Biochemist: Which surface of the target does this minibinder cover?

Structural biologist: Its two helices lie across several strands and the neighbouring loops of a group-specific protein from Bacillales. All structures and binding outcomes here are computed, not measured.

Biochemist: The target sequence is: MPLHYPHPAVIHSTGVLTREPATVSAVINIVNLDAYYAHNVNIEVWDWSNYSNPVKLPVLIGEDTVVEFPYLLQGNNLAVFYANLDEAINLYEIRISYPTHSNIIANCFGRSVPPYTSQEGNTVYHKQLVRIH

The starting binder, our first template, is: SEETQRQRQGFLAQVEAAFAFERRFAREMYEAFGKGSPEGEQSLRDQLQRLRRVQAQFIREIREVWAAEDQ

Predicted structure:
Amino acid sequence: MPLHYPHPAVIHSTGVLTREPATVSAVINIVNLDAYYAHNVNIEVWDWSNYSNPVKLPVLIGEDTVVEFPYLLQGNNLAVFYANLDEAINLYEIRISYPTHSNIIANCFGRSVPPYTSQEGNTVYHKQLVRIH
Amino acid sequence: SEETQRQRQGFLAQVEAAFAFERRFAREMYEAFGKGSPEGEQSLRDQLQRLRRVQAQFIREIREVWAAEDQ
């Protein structure tokens, strides 16, 4: 067998975030900067409002299309994923998986409905993501 | 190389266009559901500026990866 296998996936996390009252969705921007290689990515959004029974939320793309993961993200492509956060969701976590040694950049933010509210409590930049596996 | 820089500029332009669309969408939601008050206008302006900061930081992180690749 060849000794050159694909790089294993790693998982990065926002940690558990408190949903700001006006945040109605969690948004994930992700790009693949490896121009000539597609990478499988996985996005999970977990509802931790019941600590003993966390629940995985649907992840959507485009006009409310439920995404089947892994998602094959082409080189030099942007994907924007989101999950709806209803009012009962007080605590949530975003987990982003992609291959080691890939040039994947992701961030997350909370989207509110106009006309108001700060999204900064629900914003996590790429450098703030924590590898958990 | 000049081809690499052209590809990067083209991709970045597409990312910037997607981000501009997102900002326009936020304004459209305000126009559909907002009251048009001075307080509402200021809140939208603040939201758009915060969104621009998130988007700008994402673009900076992309440029940092490219700069590292060129070394």

Suppose I order the binder with Phe11Trp and Arg50Asn. Does it bind better or worse?

Structural biologist: Far worse, by prediction. In the template, Phe11 rests against target Val31, Leu33, Asn76 and Asn77, and Arg50 hydrogen-bonds to target Ser118. The variant cannot be placed reliably, so neither substitution can be singled out.

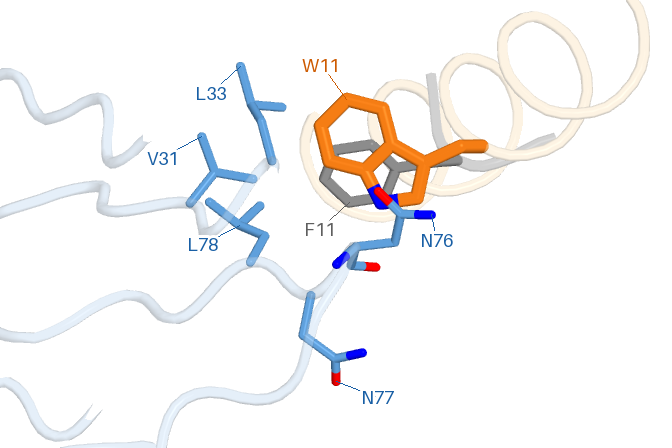
Phe11Trp, with the old side chain gray, the new one orange, and target Val31, Leu33, Asn76 and Asn77 blue. The close-ups each come from a single predicted structure, whose polar contacts are dashed; the description keeps to bonds found in a majority of the models.

Biochemist: Is Gln7Arg with Ala18Leu harmful or helpful?

Structural biologist: Predicted to be very harmful. Gln7 hydrogen-bonds to target Tyr36, and Ala18 grazes target Leu78. Both replacements are bulkier, but without a trustworthy model of the new complex, the cause stays open.

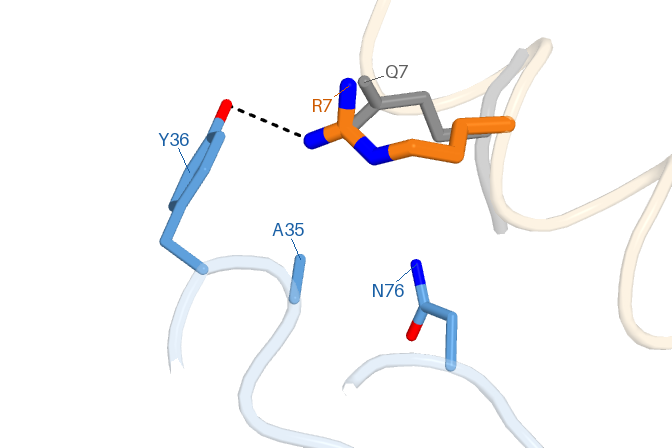
Gln7Arg beside target Ala35, Tyr36 and Asn76.

Biochemist: True or false: Phe33Tyr with Arg50Leu binds less tightly than the template.

Structural biologist: False; it is predicted to bind far more tightly, and becomes the template. Tyr33 brushes target Pro114, where Phe33 has no steady contact. Leu50 trades arginine's hydrogen bond to target Ser118 for contact with target Glu120, which also gains a salt bridge to binder Arg53. Binder Gln14 and Phe25 gain contacts too, so the helices may settle better, though neither substitution alone can take the credit.

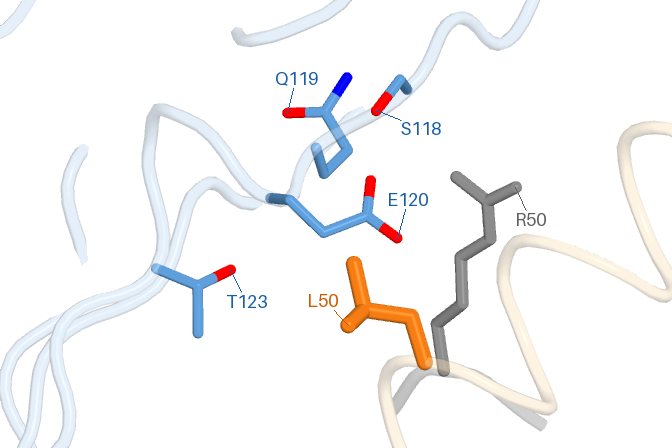
Arg50Leu near target Ser118, Gln119 and Glu120.

Biochemist: Would Glu22Trp with Arg53Met bind better or worse than this new template?

Structural biologist: Much worse; predicted binding drops steeply. Two salt bridges disappear, Glu22 with target Arg111 and Arg53 with target Glu120. Trp22 spreads over target Val27, Val80, Phe109 and Arg111, and Met53 skims target Tyr125, apparently without compensating.

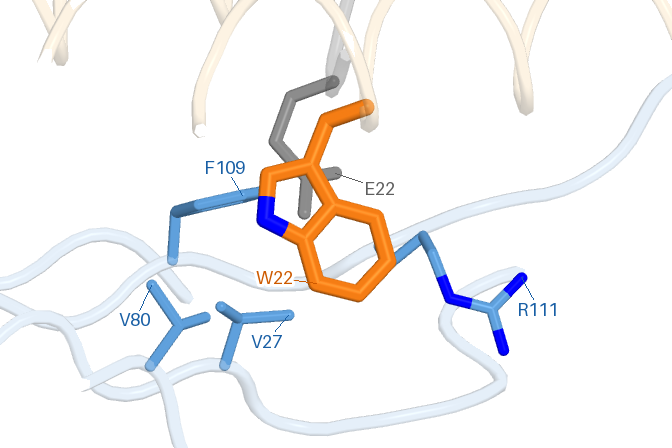
Glu22Trp among target Val27, Val80, Phe109 and Arg111.

Biochemist: Does Phe58Trp help or harm the complex?

Structural biologist: It harms predicted binding. Phe58 sits on the target's strands at Asn29, Val31, Ile105, Ala106 and Asn107. Tryptophan keeps most of that and hydrogen-bonds to the Ile105 backbone, but binder Gln7, Gln14 and Leu50 lose contacts. The larger ring may shift the helices.

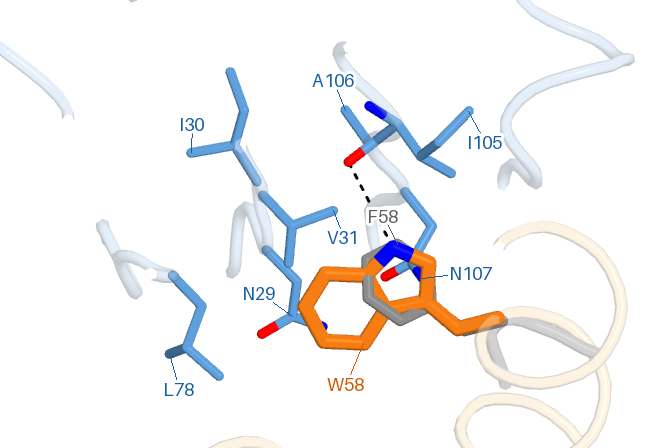
Phe58Trp over target Asn29, Val31, Ile105 and Asn107.

Biochemist: True or false: Leu44Val weakens binding.

Structural biologist: False; computed binding is roughly equal. Leu44 has no steady partner, whereas Val44 leans on target Tyr116. That contact brings no evident advantage, so the template keeps leucine.

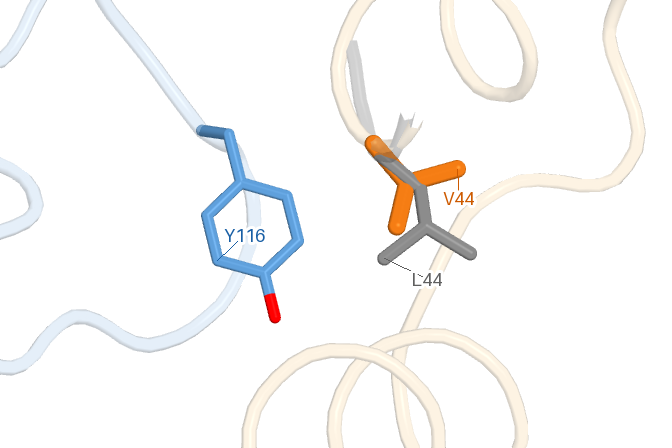
Leu44Val beside target Tyr116.

Biochemist: If I order Phe11Trp alone, should I expect better or worse binding?

Structural biologist: Expect far worse. Phenylalanine fits against target Val31, Leu33, Asn76 and Asn77, while tryptophan leaves no dependable binding arrangement. I infer that this site cannot accommodate the larger ring, which could also account for the earlier result with Arg50Asn.

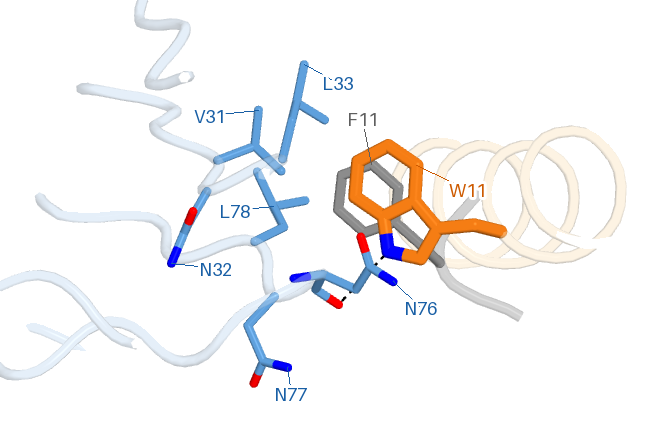
Phe11Trp among target Val31, Leu33, Asn76 and Asn77.

Biochemist: Is Leu51Met with Phe58Tyr harmful or helpful?

Structural biologist: Neither; the prediction is roughly neutral, and the template stays. Met51 meets target Phe109 just as leucine does. Tyr58 keeps phenylalanine's neighbours and adds hydrogen bonds to the backbone of target Val31 and Ile105. Those bonds may only repay the cost of taking a hydroxyl out of water.

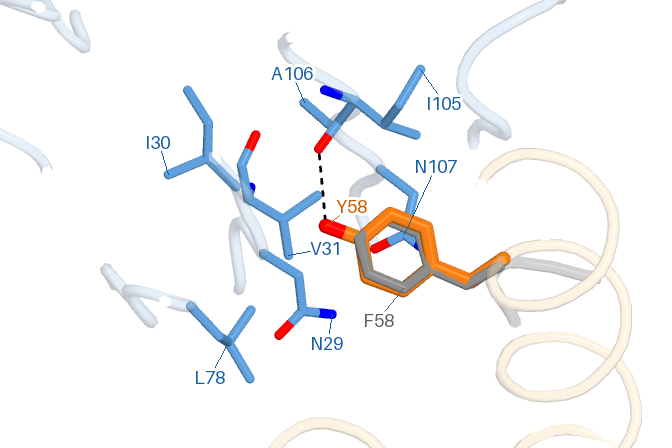
Phe58Tyr over target Asn29, Val31, Ile105 and Asn107.

Biochemist: True or false: Val54His binds less tightly.

Structural biologist: True, far less tightly in the prediction. Val54 lies in light contact with target Asn107, Thr123 and Tyr125. With histidine, the binder finds no convincing placement, perhaps because a larger, polar ring suits that space poorly.

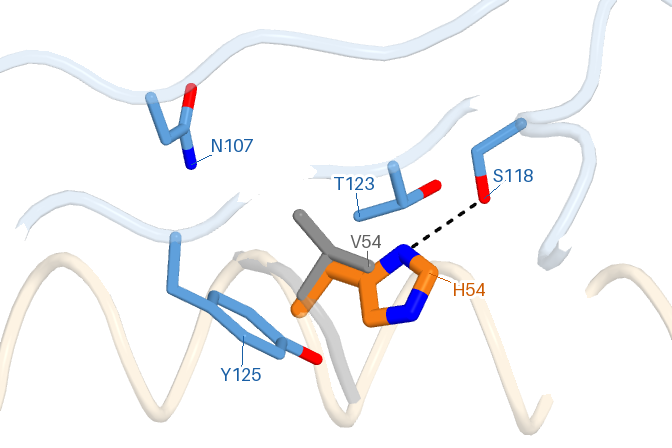
Val54His near target Asn107, Thr123 and Tyr125.

Biochemist: Is Gln47Met with Glu61Arg a better or worse binder than the template?

Structural biologist: Neither; it is predicted to be about the same and is not kept. Gln47 skims target Gly110 and Ser112, while Met47 lies against target Tyr116 and Gln119. Binder position 61 contacts target Ile105 with either charge, suggesting that this contact depends little on charge.

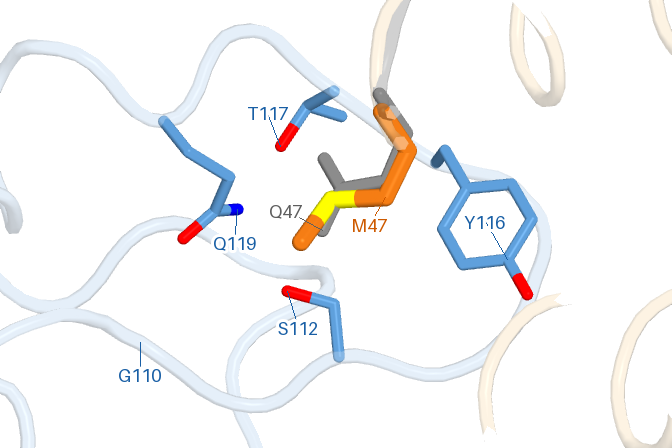
Gln47Met near target Gly110, Ser112, Tyr116 and Gln119.

Biochemist: Do Arg53Glu and Phe58Leu together help or hurt?

Structural biologist: Neither, as modelled, so the template stands. Glu53 forfeits arginine's salt bridge to target Glu120 and only brushes target Tyr125. Leu58 meets target Asn29, Ile105 and Asn107 more loosely than phenylalanine does. The contacts don't explain this tolerance, but neither the bridge nor the ring appears indispensable.

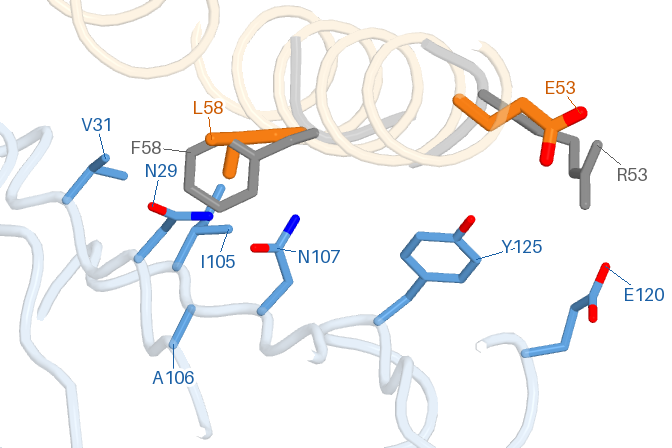
Phe58Leu and Arg53Glu with target Asn29, Ile105, Asn107, Glu120 and Tyr125.

Biochemist: True or false: Ser43Trp loosens the complex.

Structural biologist: False; predicted binding is about equal, and serine stays. Ser43 just reaches target Tyr116, whereas tryptophan covers the target from Ser112 to Thr117, hydrogen-bonding to Ser112 and the backbone of Val113 and Tyr116. Binder Gln7 and Leu50 lose contacts meanwhile. A broader footprint need not mean a better design.

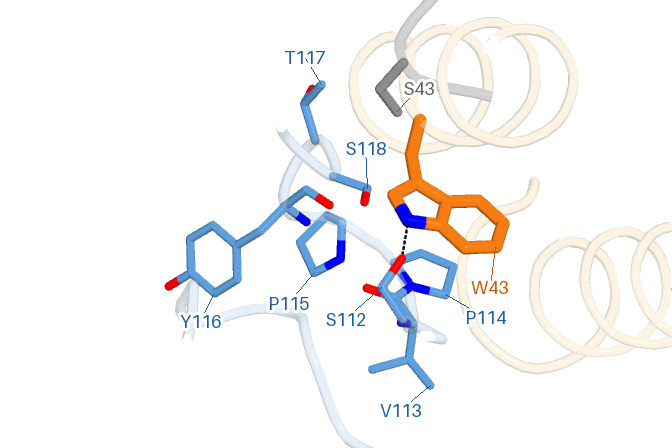
Ser43Trp along target Ser112 through Ser118.

Biochemist: I'm considering Glu22Leu. Better or worse?

Structural biologist: Far worse; computed binding falls sharply. Leucine preserves glutamate's contact with target Phe109 but cannot form its salt bridge to target Arg111. The Trp22 variant also lacks that bridge and fares badly, so the charge pair is probably what matters here.

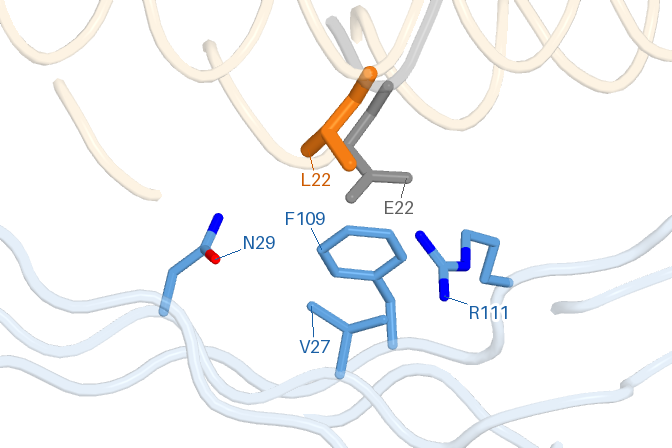
Glu22Leu beside target Phe109 and Arg111.

Biochemist: Is Leu50Pro helpful or harmful?

Structural biologist: Harmful, according to the prediction. Proline retains leucine's contact with target Glu120, and its backbone hydrogen-bonds to target Ser118. However, binder Gln14, Glu22 and Phe25 each lose a contact. Proline tends to bend helices, so a distorted second helix may unsettle the first.

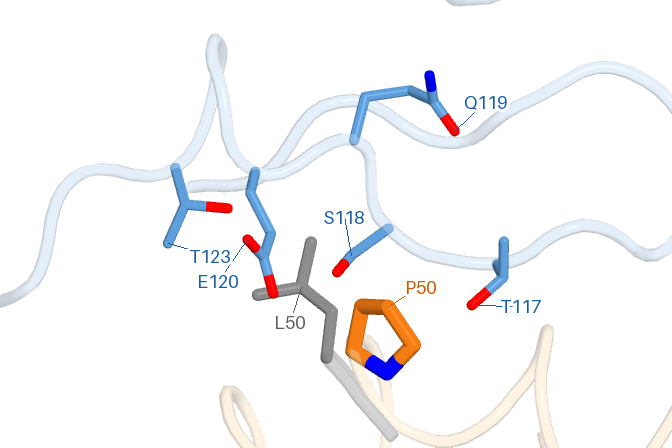
Leu50Pro near target Ser118, Gln119 and Glu120.

Biochemist: True or false: Phe25Glu with Met29Gly binds less tightly.

Structural biologist: False; modelled binding is much the same, and the template is unchanged. Phe25 rests on target Arg111 and Met29 on target Val113, whereas Glu25 has no lasting contact and Gly29 hardly reaches target Pro114. The original side chains seem to contribute little.

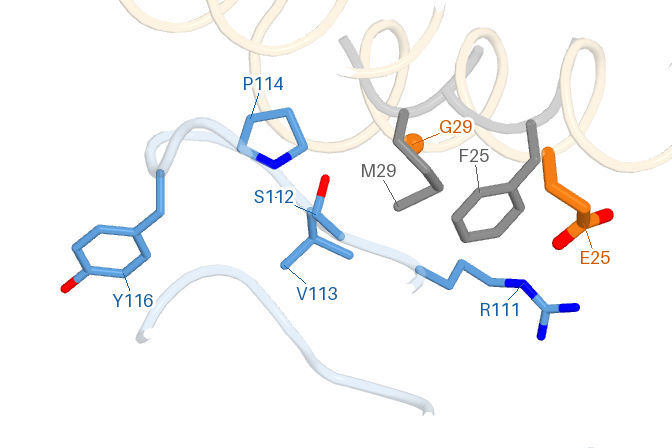
Met29Gly and Phe25Glu near target Arg111, Val113 and Pro114.

Biochemist: Would ordering Gln7Glu get me better or worse binding?

Structural biologist: Neither; expect about the same, so glutamine stays. The two side chains have similar shapes, and both hydrogen-bond to target Tyr36. The added charge seems to make little difference.

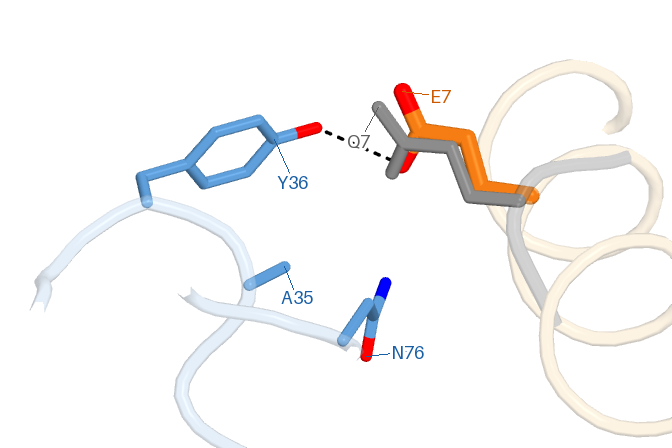
Gln7Glu beside target Ala35, Tyr36 and Asn76.

Biochemist: Does Val15Tyr harm or help?

Structural biologist: It is predicted to harm binding. Val15 grazes target Leu78, while tyrosine presses against both Leu78 and Val31. Nearby, binder Phe11 loses contact with target Asn77, so the new ring may crowd its neighbour.

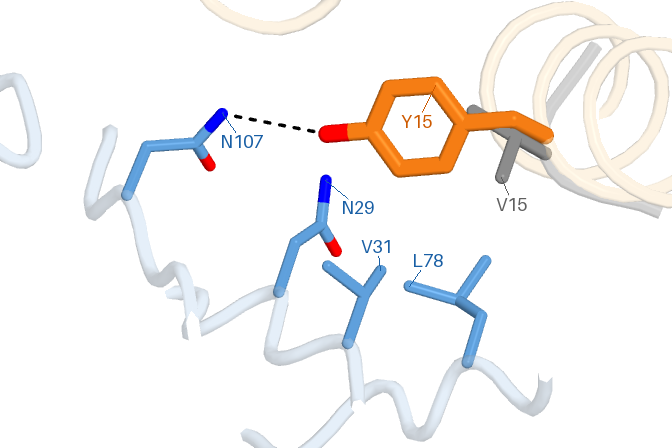
Val15Tyr near target Val31 and Leu78.

Biochemist: True or false: Glu61Asp binds less tightly than the template.

Structural biologist: False; predicted binding is tighter, and the substitution is carried forward. Aspartate keeps the negative charge and the contact with target Ile105 on a shorter side chain. Binder Ser43 now lies against target Tyr116, while binder Gln7 loses its hydrogen bond to target Tyr36. These small shifts don't clearly explain the gain.

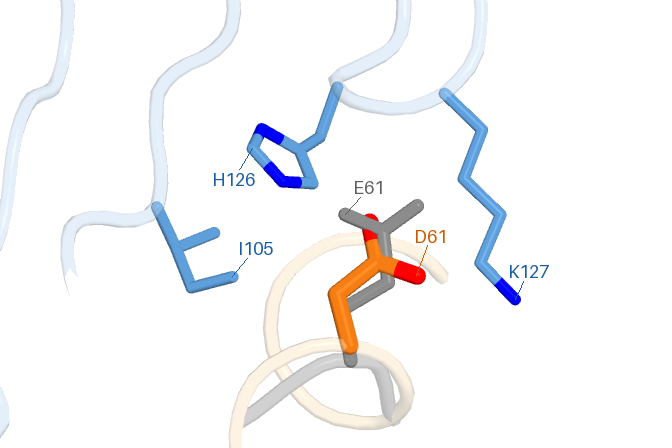
Glu61Asp near target Ile105, His126 and Lys127.

Biochemist: Which design comes out best overall?

Structural biologist: The one carrying Phe33Tyr, Arg50Leu and Glu61Asp. It has a confidently modelled interface and is predicted to bind far better than the start. Its sequence is: SEETQRQRQGFLAQVEAAFAFERRFAREMYEAYGKGSPEGEQSLRDQLQLLRRVQAQFIRDIREVWAAEDQ

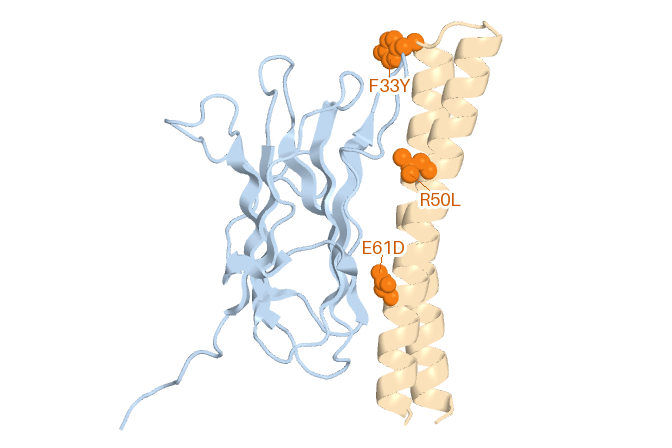
The final complex, with the target pale blue, the binder pale orange, and the side chains changed from the start as orange spheres.

Biochemist: So what does this target want from a binder?

Structural biologist: The predictions favor a well-fitted nonpolar face with one well-placed negative charge. On the binder's first helix, that means phenylalanine at 11, against target Val31 and Leu33, and glutamate at 22, paired with target Arg111. On the second, they favor a small side chain such as valine at 54, and phenylalanine at 58, where tyrosine and leucine are tolerated in paired substitutions. Binder Ile62, Val65 and Trp66 also cover target Leu33, though no variant tests them. Leu50 and Tyr33 in the binder are favored together, as is aspartate over glutamate at 61.

They disfavor tryptophan at binder positions 11 and 58, tyrosine at 15, histidine at 54, proline at 50 and a nonpolar residue at 22. Extra contact with the target loop around Tyr116 is tolerated, but on its own brings no predicted gain.